Researcher: The target is the twitching motility protein PilT from Pseudomonadota.

Target sequence: MNYLLDTHTFLWAAFSPNKLSAKAREAIRLAENQVSVSSVSFWEISLKYTLGKIELSNCTPADMPDIATQMGIEIVQLGAQETASFYQLPKVAHKDPFDRMIIWQAIQQQRILVSKDANFPEYRQFGLKVLW

Starting antibody Fv, numbered sequentially along each chain: VH: EVQLVQSGAEVKKPGSSVKVSCKASGYTFDDHYISWVRQAPGQGLEWMGEINPEEGYAYYAQKFQGRVTITADESTSTAYMELSSLRSEDTAVYYCARPSDEGYQWLDYWGQGTLVTVSS VL: NFMLTQPHSVSESPGKTVTISCTRSSGNTKFLDVQWYQQRPGSAPTTVIYRNNERPSGVPDRFSGSIDSSSNSASLTISGLKTEDEADYYCQSFDPFLDTIVFGGGTKLTVL

This is the structural model for those sequences.
Amino acid sequence: MNYLLDTHTFLWAAFSPNKLSAKAREAIRLAENQVSVSSVSFWEISLKYTLGKIELSNCTPADMPDIATQMGIEIVQLGAQETASFYQLPKVAHKDPFDRMIIWQAIQQQRILVSKDANFPEYRQFGLKVLW
Amino acid sequence: EVQLVQSGAEVKKPGSSVKVSCKASGYTFDDHYISWVRQAPGQGLEWMGEINPEEGYAYYAQKFQGRVTITADESTSTAYMELSSLRSEDTAVYYCARPSDEGYQWLDYWGQGTLVTVSS
Amino acid sequence: NFMLTQPHSVSESPGKTVTISCTRSSGNTKFLDVQWYQQRPGSAPTTVIYRNNERPSGVPDRFSGSIDSSSNSASLTISGLKTEDEADYYCQSFDPFLDTIVFGGGTKLTVL
């Protein structure tokens, strides 16, 4: 299966796996699965770190790509065509631009989004698949 | 006060199995994992695996996969670790411990330990 | 996957200060989140430091932890040594690649 982690799921997999559901944790640890994280998540981590909204022990946001690689997690880059097409994702009450870009990447690349966020199931009507 | 109370010492023969219990009190059993750690005589600590009591789902260190079964009984707030096909090198003190729910995997409470001796 | 390396033993006199090192063998990231456990003879381990430098309630402030990102290492420092500090000390970290808890080999502290 091809999974895309949202930002919190990536941080939990790296630092606090006991906060993952059994389904999420199993999806991430099975060698047969392809697990990825978006470079948008690194941007979100970097921004929230400077705002004091995320604490990182013994590391900085700059370490996140190397941590992902060491975990065997693929890094999904932002493509120009993919980014430019974001306007096609319909507006909903949920407005977080980091979340919406990650959702759009999951839909466009046919990846299952691994997320606990209660707002994400609303996007199933636009082709999002969510695991938790 | 959080407490983890383990079953008593056991003497086992090679090839048999052992089941160690860990009764939790002083907190909501389903809110925390229970980890199992062993310590051979004169040796260091070795993590064996853990269980999520809420879902009944267990995770195992690769070394022990296939020989260890970790279970939990919510009605009695008790976790169990069963080790099969015992060998003399399995002689150790077996601890249960509770991982913190605050992030980063640290073990905030430990049981008293259960000595398992494997001898012919 | 990585290993945590500690000295096998250290010794120091009462009232003095000792430092126990914990070095990660691989991974080459600067991320190192280390817990320290004290184990007195015949007893279960207890936490003395978590998240590199935090003390649980009831642990004396003469116990302190630090990290050195440049050497990929952590240290437990015990000042004002007391005979009751004689114990084995273990560092511990999490390996997110193997999804497993890793312990150091342990350090025997002797207070002479």

Modeller: All structures and binding changes here are computed predictions, not measurements.

Researcher: The first step is VL F31->L in CDR-L1, where the phenylalanine rests against target F15, C59 and I67. What happens?

Modeller: The replacement is predicted to strengthen binding, so this variant becomes the template, the best design so far and the basis for the next step. VL L31 makes a backbone hydrogen bond to target N58, and VL K30 now meets target D63. The smaller side chain may let the loop settle differently.

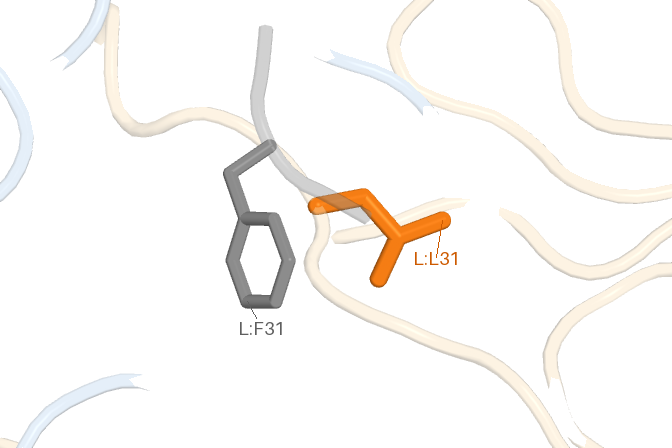
VL F31->L, with the old binder laid onto the new pose, the old side chain gray and the new orange; target residues, otherwise blue, are too distant to be drawn. In every panel, a dashed line is a polar contact in that particular model; the text goes by what most predictions agree on, which may be fewer bonds.

Researcher: VL D99 in CDR-L3 forms salt bridges with target R25 and R29. What about D99->Y?

Modeller: The modelled interaction gets much weaker, and the template keeps aspartate. No reliable pose emerges, but a neutral ring presumably cannot replace the negative charge facing those arginines.

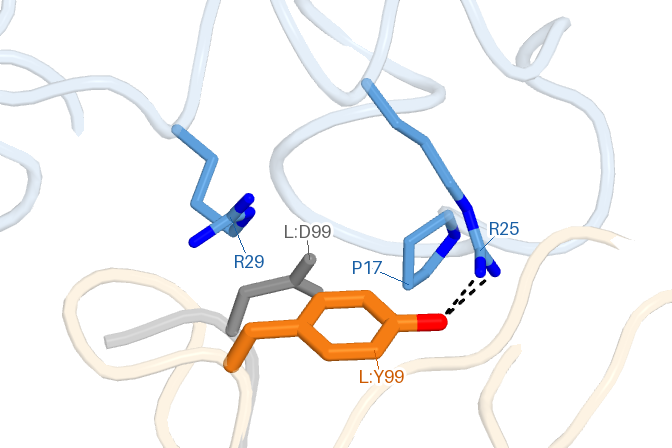
VL D99->Y with target P17, R25 and R29.

Researcher: And VH Y59->E in CDR-H2? The tyrosine lies against the same arginines.

Modeller: That variant is a far poorer predicted binder and is set aside. Its placement is uncertain, so I cannot describe new contacts. Although an acid looks suitable beside arginines, this position may need the broad ring for them to lie against.

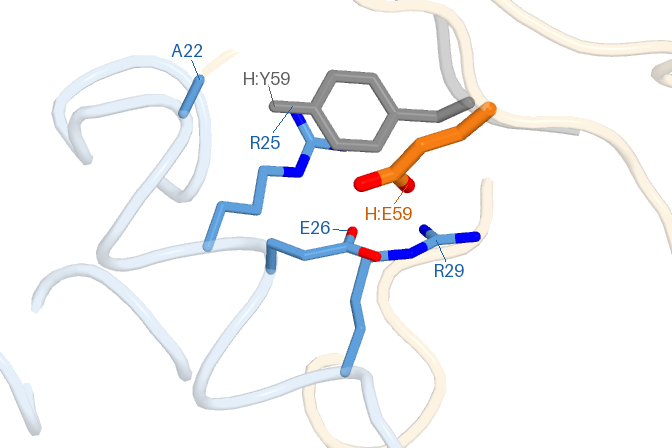
VH Y59->E, laid onto the earlier design's pose, with target A22, R25, E26 and R29.

Researcher: VL T29 in CDR-L1 touches target Q70. How does T29->G fare?

Modeller: It outperforms the template in silico and is carried forward. Glycine only grazes target Q70, but VL K30 gains a hydrogen bond to the target N58 backbone while losing its packing against target D63, and VL L32 reaches target I67. Glycine's flexibility probably helps its neighbours reposition.

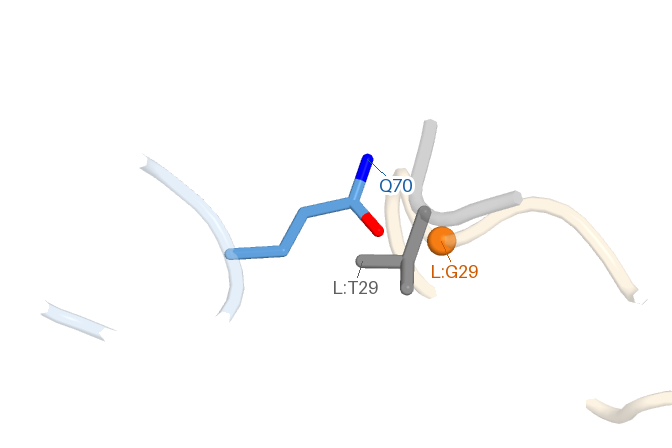
VL T29->G with target Q70.

Researcher: Next door is VL K30->Y. Besides contacting target N58, the lysine has a salt bridge with target D63.

Modeller: This is predicted to weaken binding greatly, so lysine stays. The tyrosine leans on target I67, and VL L32 loses its contact there. A ring apparently cannot make up for the lost charge pair and hydrogen bond.

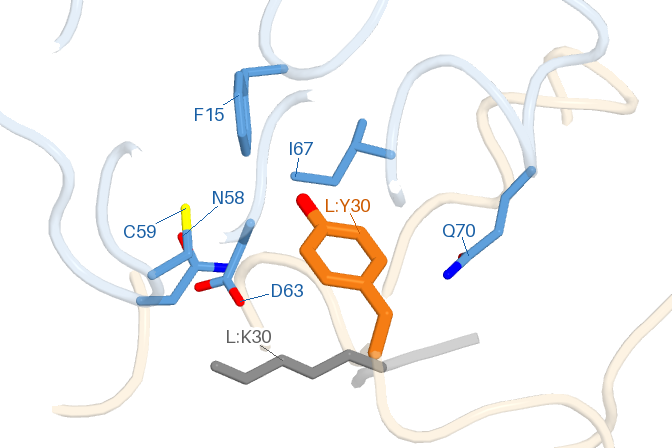
VL K30->Y with target F15, N58, C59, D63, I67 and Q70.

Researcher: VL E54 in CDR-L2 has no consistent target contact. What does E54->R do?

Modeller: It gives a better predicted binder, which becomes the template. The arginine forms a salt bridge with target E55, while VH Y57 gains contacts with target E26, and VH P99 with target N18. Reversing the charge likely turns an unhelpful acid into a partner for the target's glutamate.

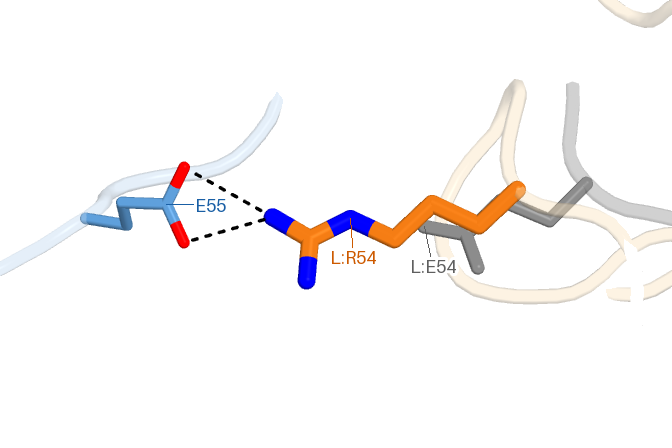
VL E54->R with target E55.

Researcher: What about VL L98->D in CDR-L3, where the leucine just brushes target R29?

Modeller: It underperforms in silico and is dropped. The aspartate finds no stable partner. Hydrogen bonds shift elsewhere, appearing at target N18 and S57 and disappearing at target S16 and K19. The local contacts do not clearly explain the result.

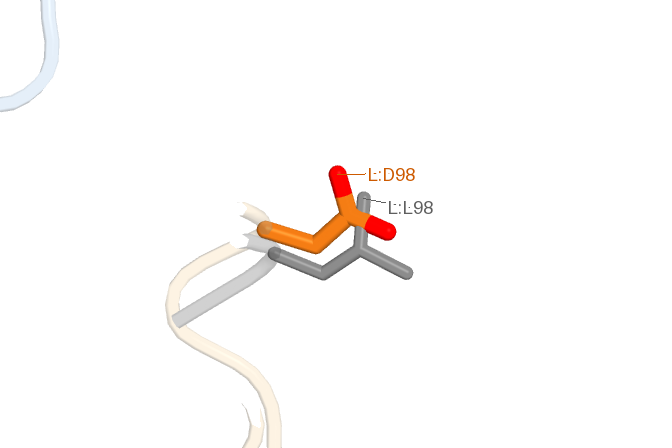
VL L98->D, with no target residue close enough to be drawn.

Researcher: VL R51 in CDR-L2 hydrogen-bonds to target S57. What follows from R51->L?

Modeller: Predicted binding is about the same, and the template stands. Leucine makes no lasting contact, while VH Y104 trades packing against target F15 for contacts with target P17, N18 and R25. The arginine's bond seems either dispensable or offset by that rearrangement.

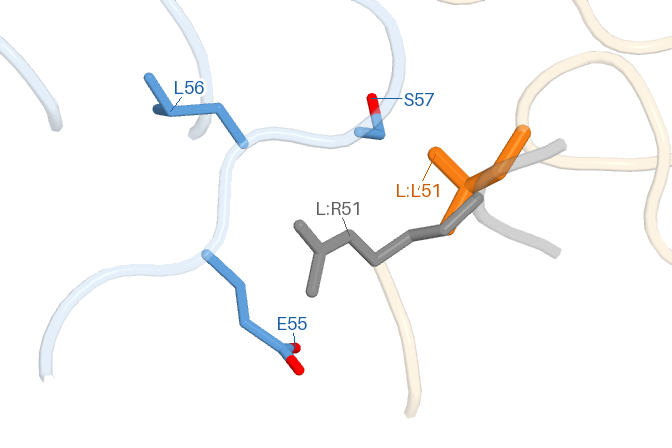
VL R51->L with target E55, L56 and S57.

Researcher: In CDR-H3, VH Q105 sits against target P17 and hydrogen-bonds to target N18. How about Q105->D?

Modeller: The variant is predicted to bind far worse, so glutamine remains. There is no trustworthy pose to inspect. Aspartate is shorter, charged and lacks a side-chain hydrogen-bond donor, any of which could matter here.

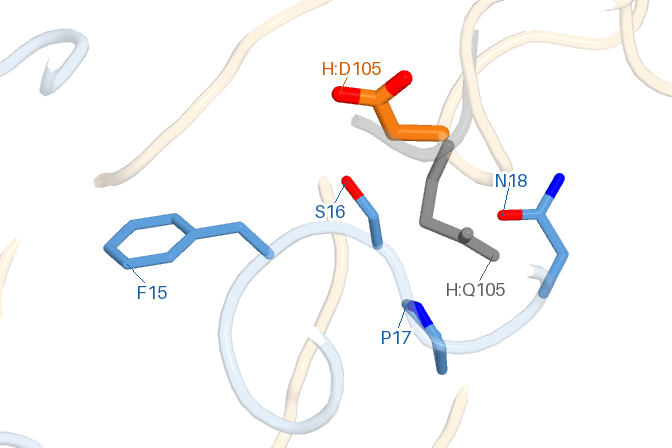
VH Q105->D with target F15, S16, P17 and N18.

Researcher: VL N52 in CDR-L2 lightly touches target S57 and N58. What does N52->S change?

Modeller: The modelled interaction is essentially as strong as before, and the replacement is not kept. The serine, VL L32 and VL D33 all gain hydrogen bonds to target N58, but CDR-H3 loses some contacts with target N18 and K19. Gains and losses may cancel.

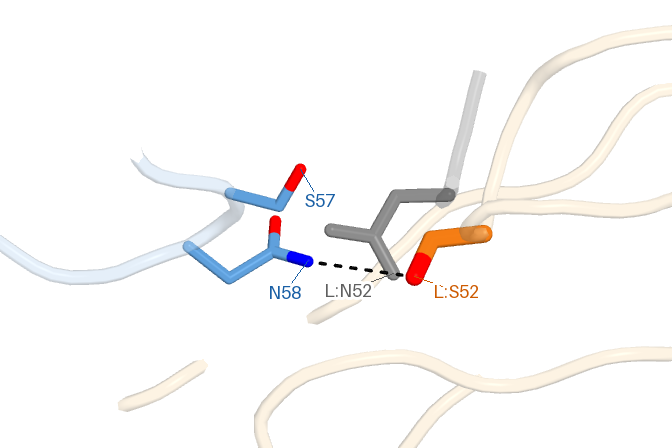
VL N52->S with target S57 and N58.

Researcher: And VL F97->I in CDR-L3, whose ring presses against target M71?

Modeller: It underperforms by a wide margin in silico, so the template keeps phenylalanine. Isoleucine touches target Q70 instead, and CDR-H3 loses contacts with target F15, S16 and N18. Methionine often pairs well with aromatic rings, and a shorter, branched side chain probably cannot reproduce that fit.

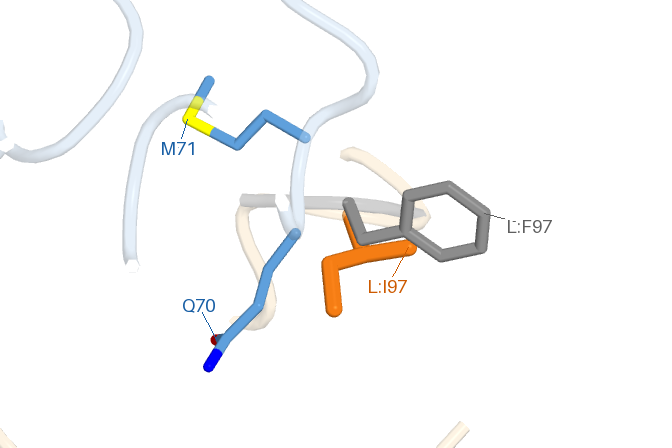
VL F97->I with target Q70 and M71.

Researcher: VH E50 in CDR-H2 has a salt bridge with target R25. What happens with E50->W?

Modeller: Binding is predicted to weaken sharply, and glutamate stays. The complex has no dependable predicted arrangement. Tryptophan removes the charge pairing, and its bulk may also crowd the site.

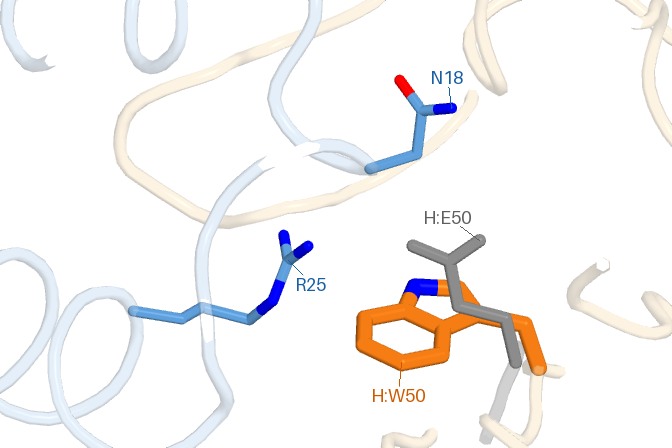
VH E50->W with target N18 and R25.

Researcher: In the same loop, VH N52 skims target L20, S21 and A22. How does N52->Y do?

Modeller: It is a poorer predicted binder and is not adopted. Tyrosine settles against target A22, and VH E50 gains a salt bridge with target R29. However, VH Y59 loses its packing with target R25, and CDR-H3 loses backbone hydrogen bonds to target S16 and K19. Fitting the ring may displace other parts of the interface.

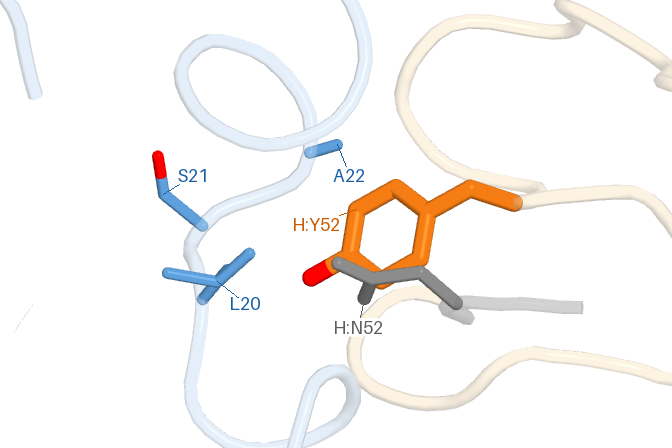
VH N52->Y with target L20, S21 and A22.

Researcher: VH P99 in CDR-H3 contacts target N18. What about P99->L?

Modeller: The modelled interaction gets much stronger, making this the template. Leucine still lies against target N18. The VH S100 backbone now hydrogen-bonds to that residue, while VH Q105 stops doing so, and the VH Y60 backbone bonds to target R29. Lifting proline's constraint may let the loop fit more comfortably.

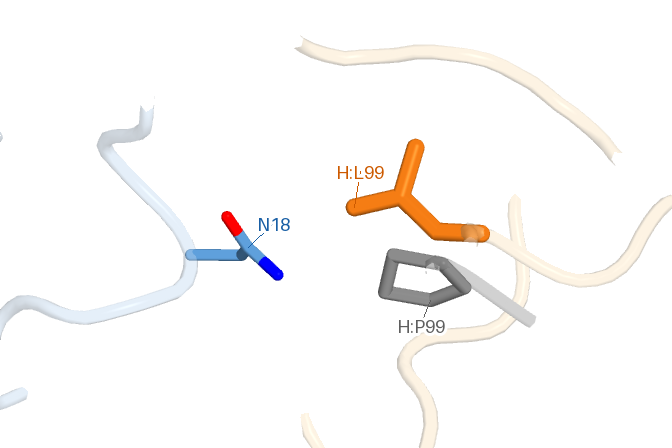
VH P99->L with target N18.

Researcher: VL F94 in CDR-L3 rests on target P17. What does F94->R give?

Modeller: A variant predicted to bind worse, so phenylalanine is retained. Arginine still touches target P17 and hydrogen-bonds to the backbones of target A13 and A14, but VH Y60, S100 and Y104 lose backbone hydrogen bonds to the target. A flat ring likely suits the proline better, without disturbing VH.

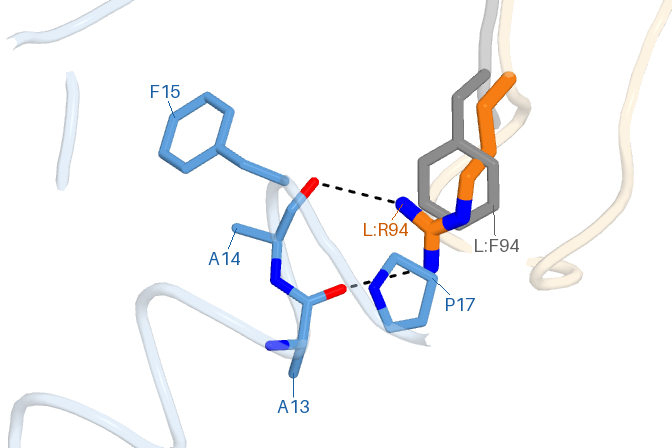
VL F94->R with target A13, A14, F15 and P17.

Researcher: How about VL D99->T, replacing the aspartate paired with target R25 and R29?

Modeller: It is predicted to bind much worse, leaving the template unchanged. Threonine touches target P17 and the salt bridges vanish. VH gains contacts with target R25 and S57 but loses others with target E26 and R29. Since both small threonine and large tyrosine fare badly, the missing charge is the likeliest cause.

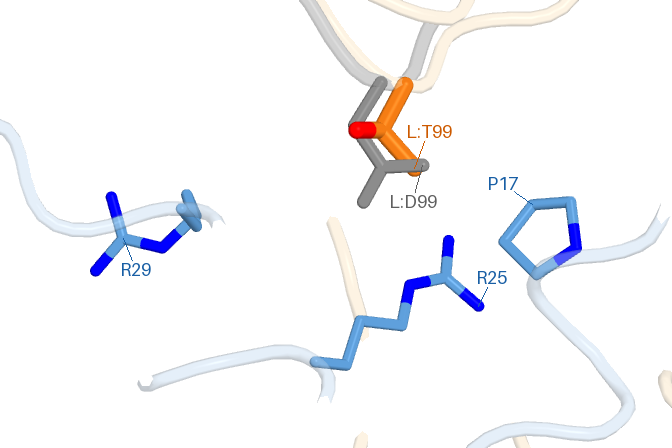
VL D99->T with target P17, R25 and R29.

Researcher: Which design ranks highest overall?

Modeller: The one combining VL T29->G/F31->L/E54->R with VH P99->L. It is a far better predicted binder than the start, with a confidently modelled interface.

Its sequence: VH: EVQLVQSGAEVKKPGSSVKVSCKASGYTFDDHYISWVRQAPGQGLEWMGEINPEEGYAYYAQKFQGRVTITADESTSTAYMELSSLRSEDTAVYYCARLSDEGYQWLDYWGQGTLVTVSS VL: NFMLTQPHSVSESPGKTVTISCTRSSGNGKLLDVQWYQQRPGSAPTTVIYRNNRRPSGVPDRFSGSIDSSSNSASLTISGLKTEDEADYYCQSFDPFLDTIVFGGGTKLTVL

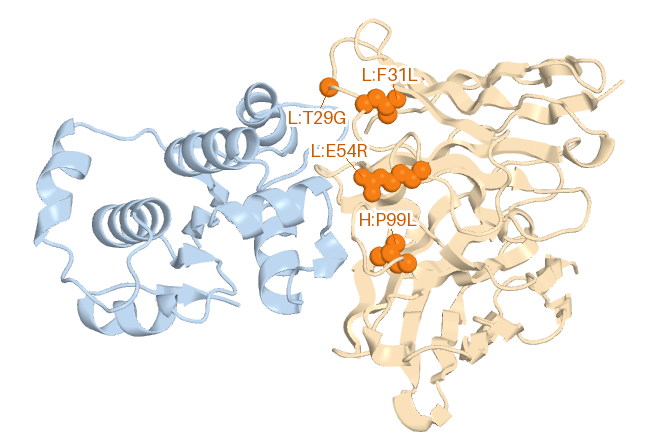
The whole final complex, with the target pale blue, the binder pale orange and side chains that differ from the start as orange spheres.

Researcher: What does this target want from a binder?

Modeller: The predictions favor well-placed complementary charges: acids at VH 50 and VL 99 for the target helix bearing R25 and R29, lysine at VL 30 for target D63, and arginine at VL 54 for target E55. They also favor aromatic rings at VH 59 against the target's arginines, VL 94 against target P17, and VL 97 against target M71.

Within the loops, they prefer glycine at VL 29 and leucine at VL 31 and VH 99, probably because these help the binder settle around target N58 and N18. Glutamine suits VH 105 beside target P17, while VL 51 and 52 tolerate the replacements tried.

They argue against neutralizing the paired charges, giving up those aromatic rings, or putting a bulky ring at VH 52. Acids are also disfavored at VH 59, VH 105 and VL 98, so a nearby target arginine is not reason enough to add one.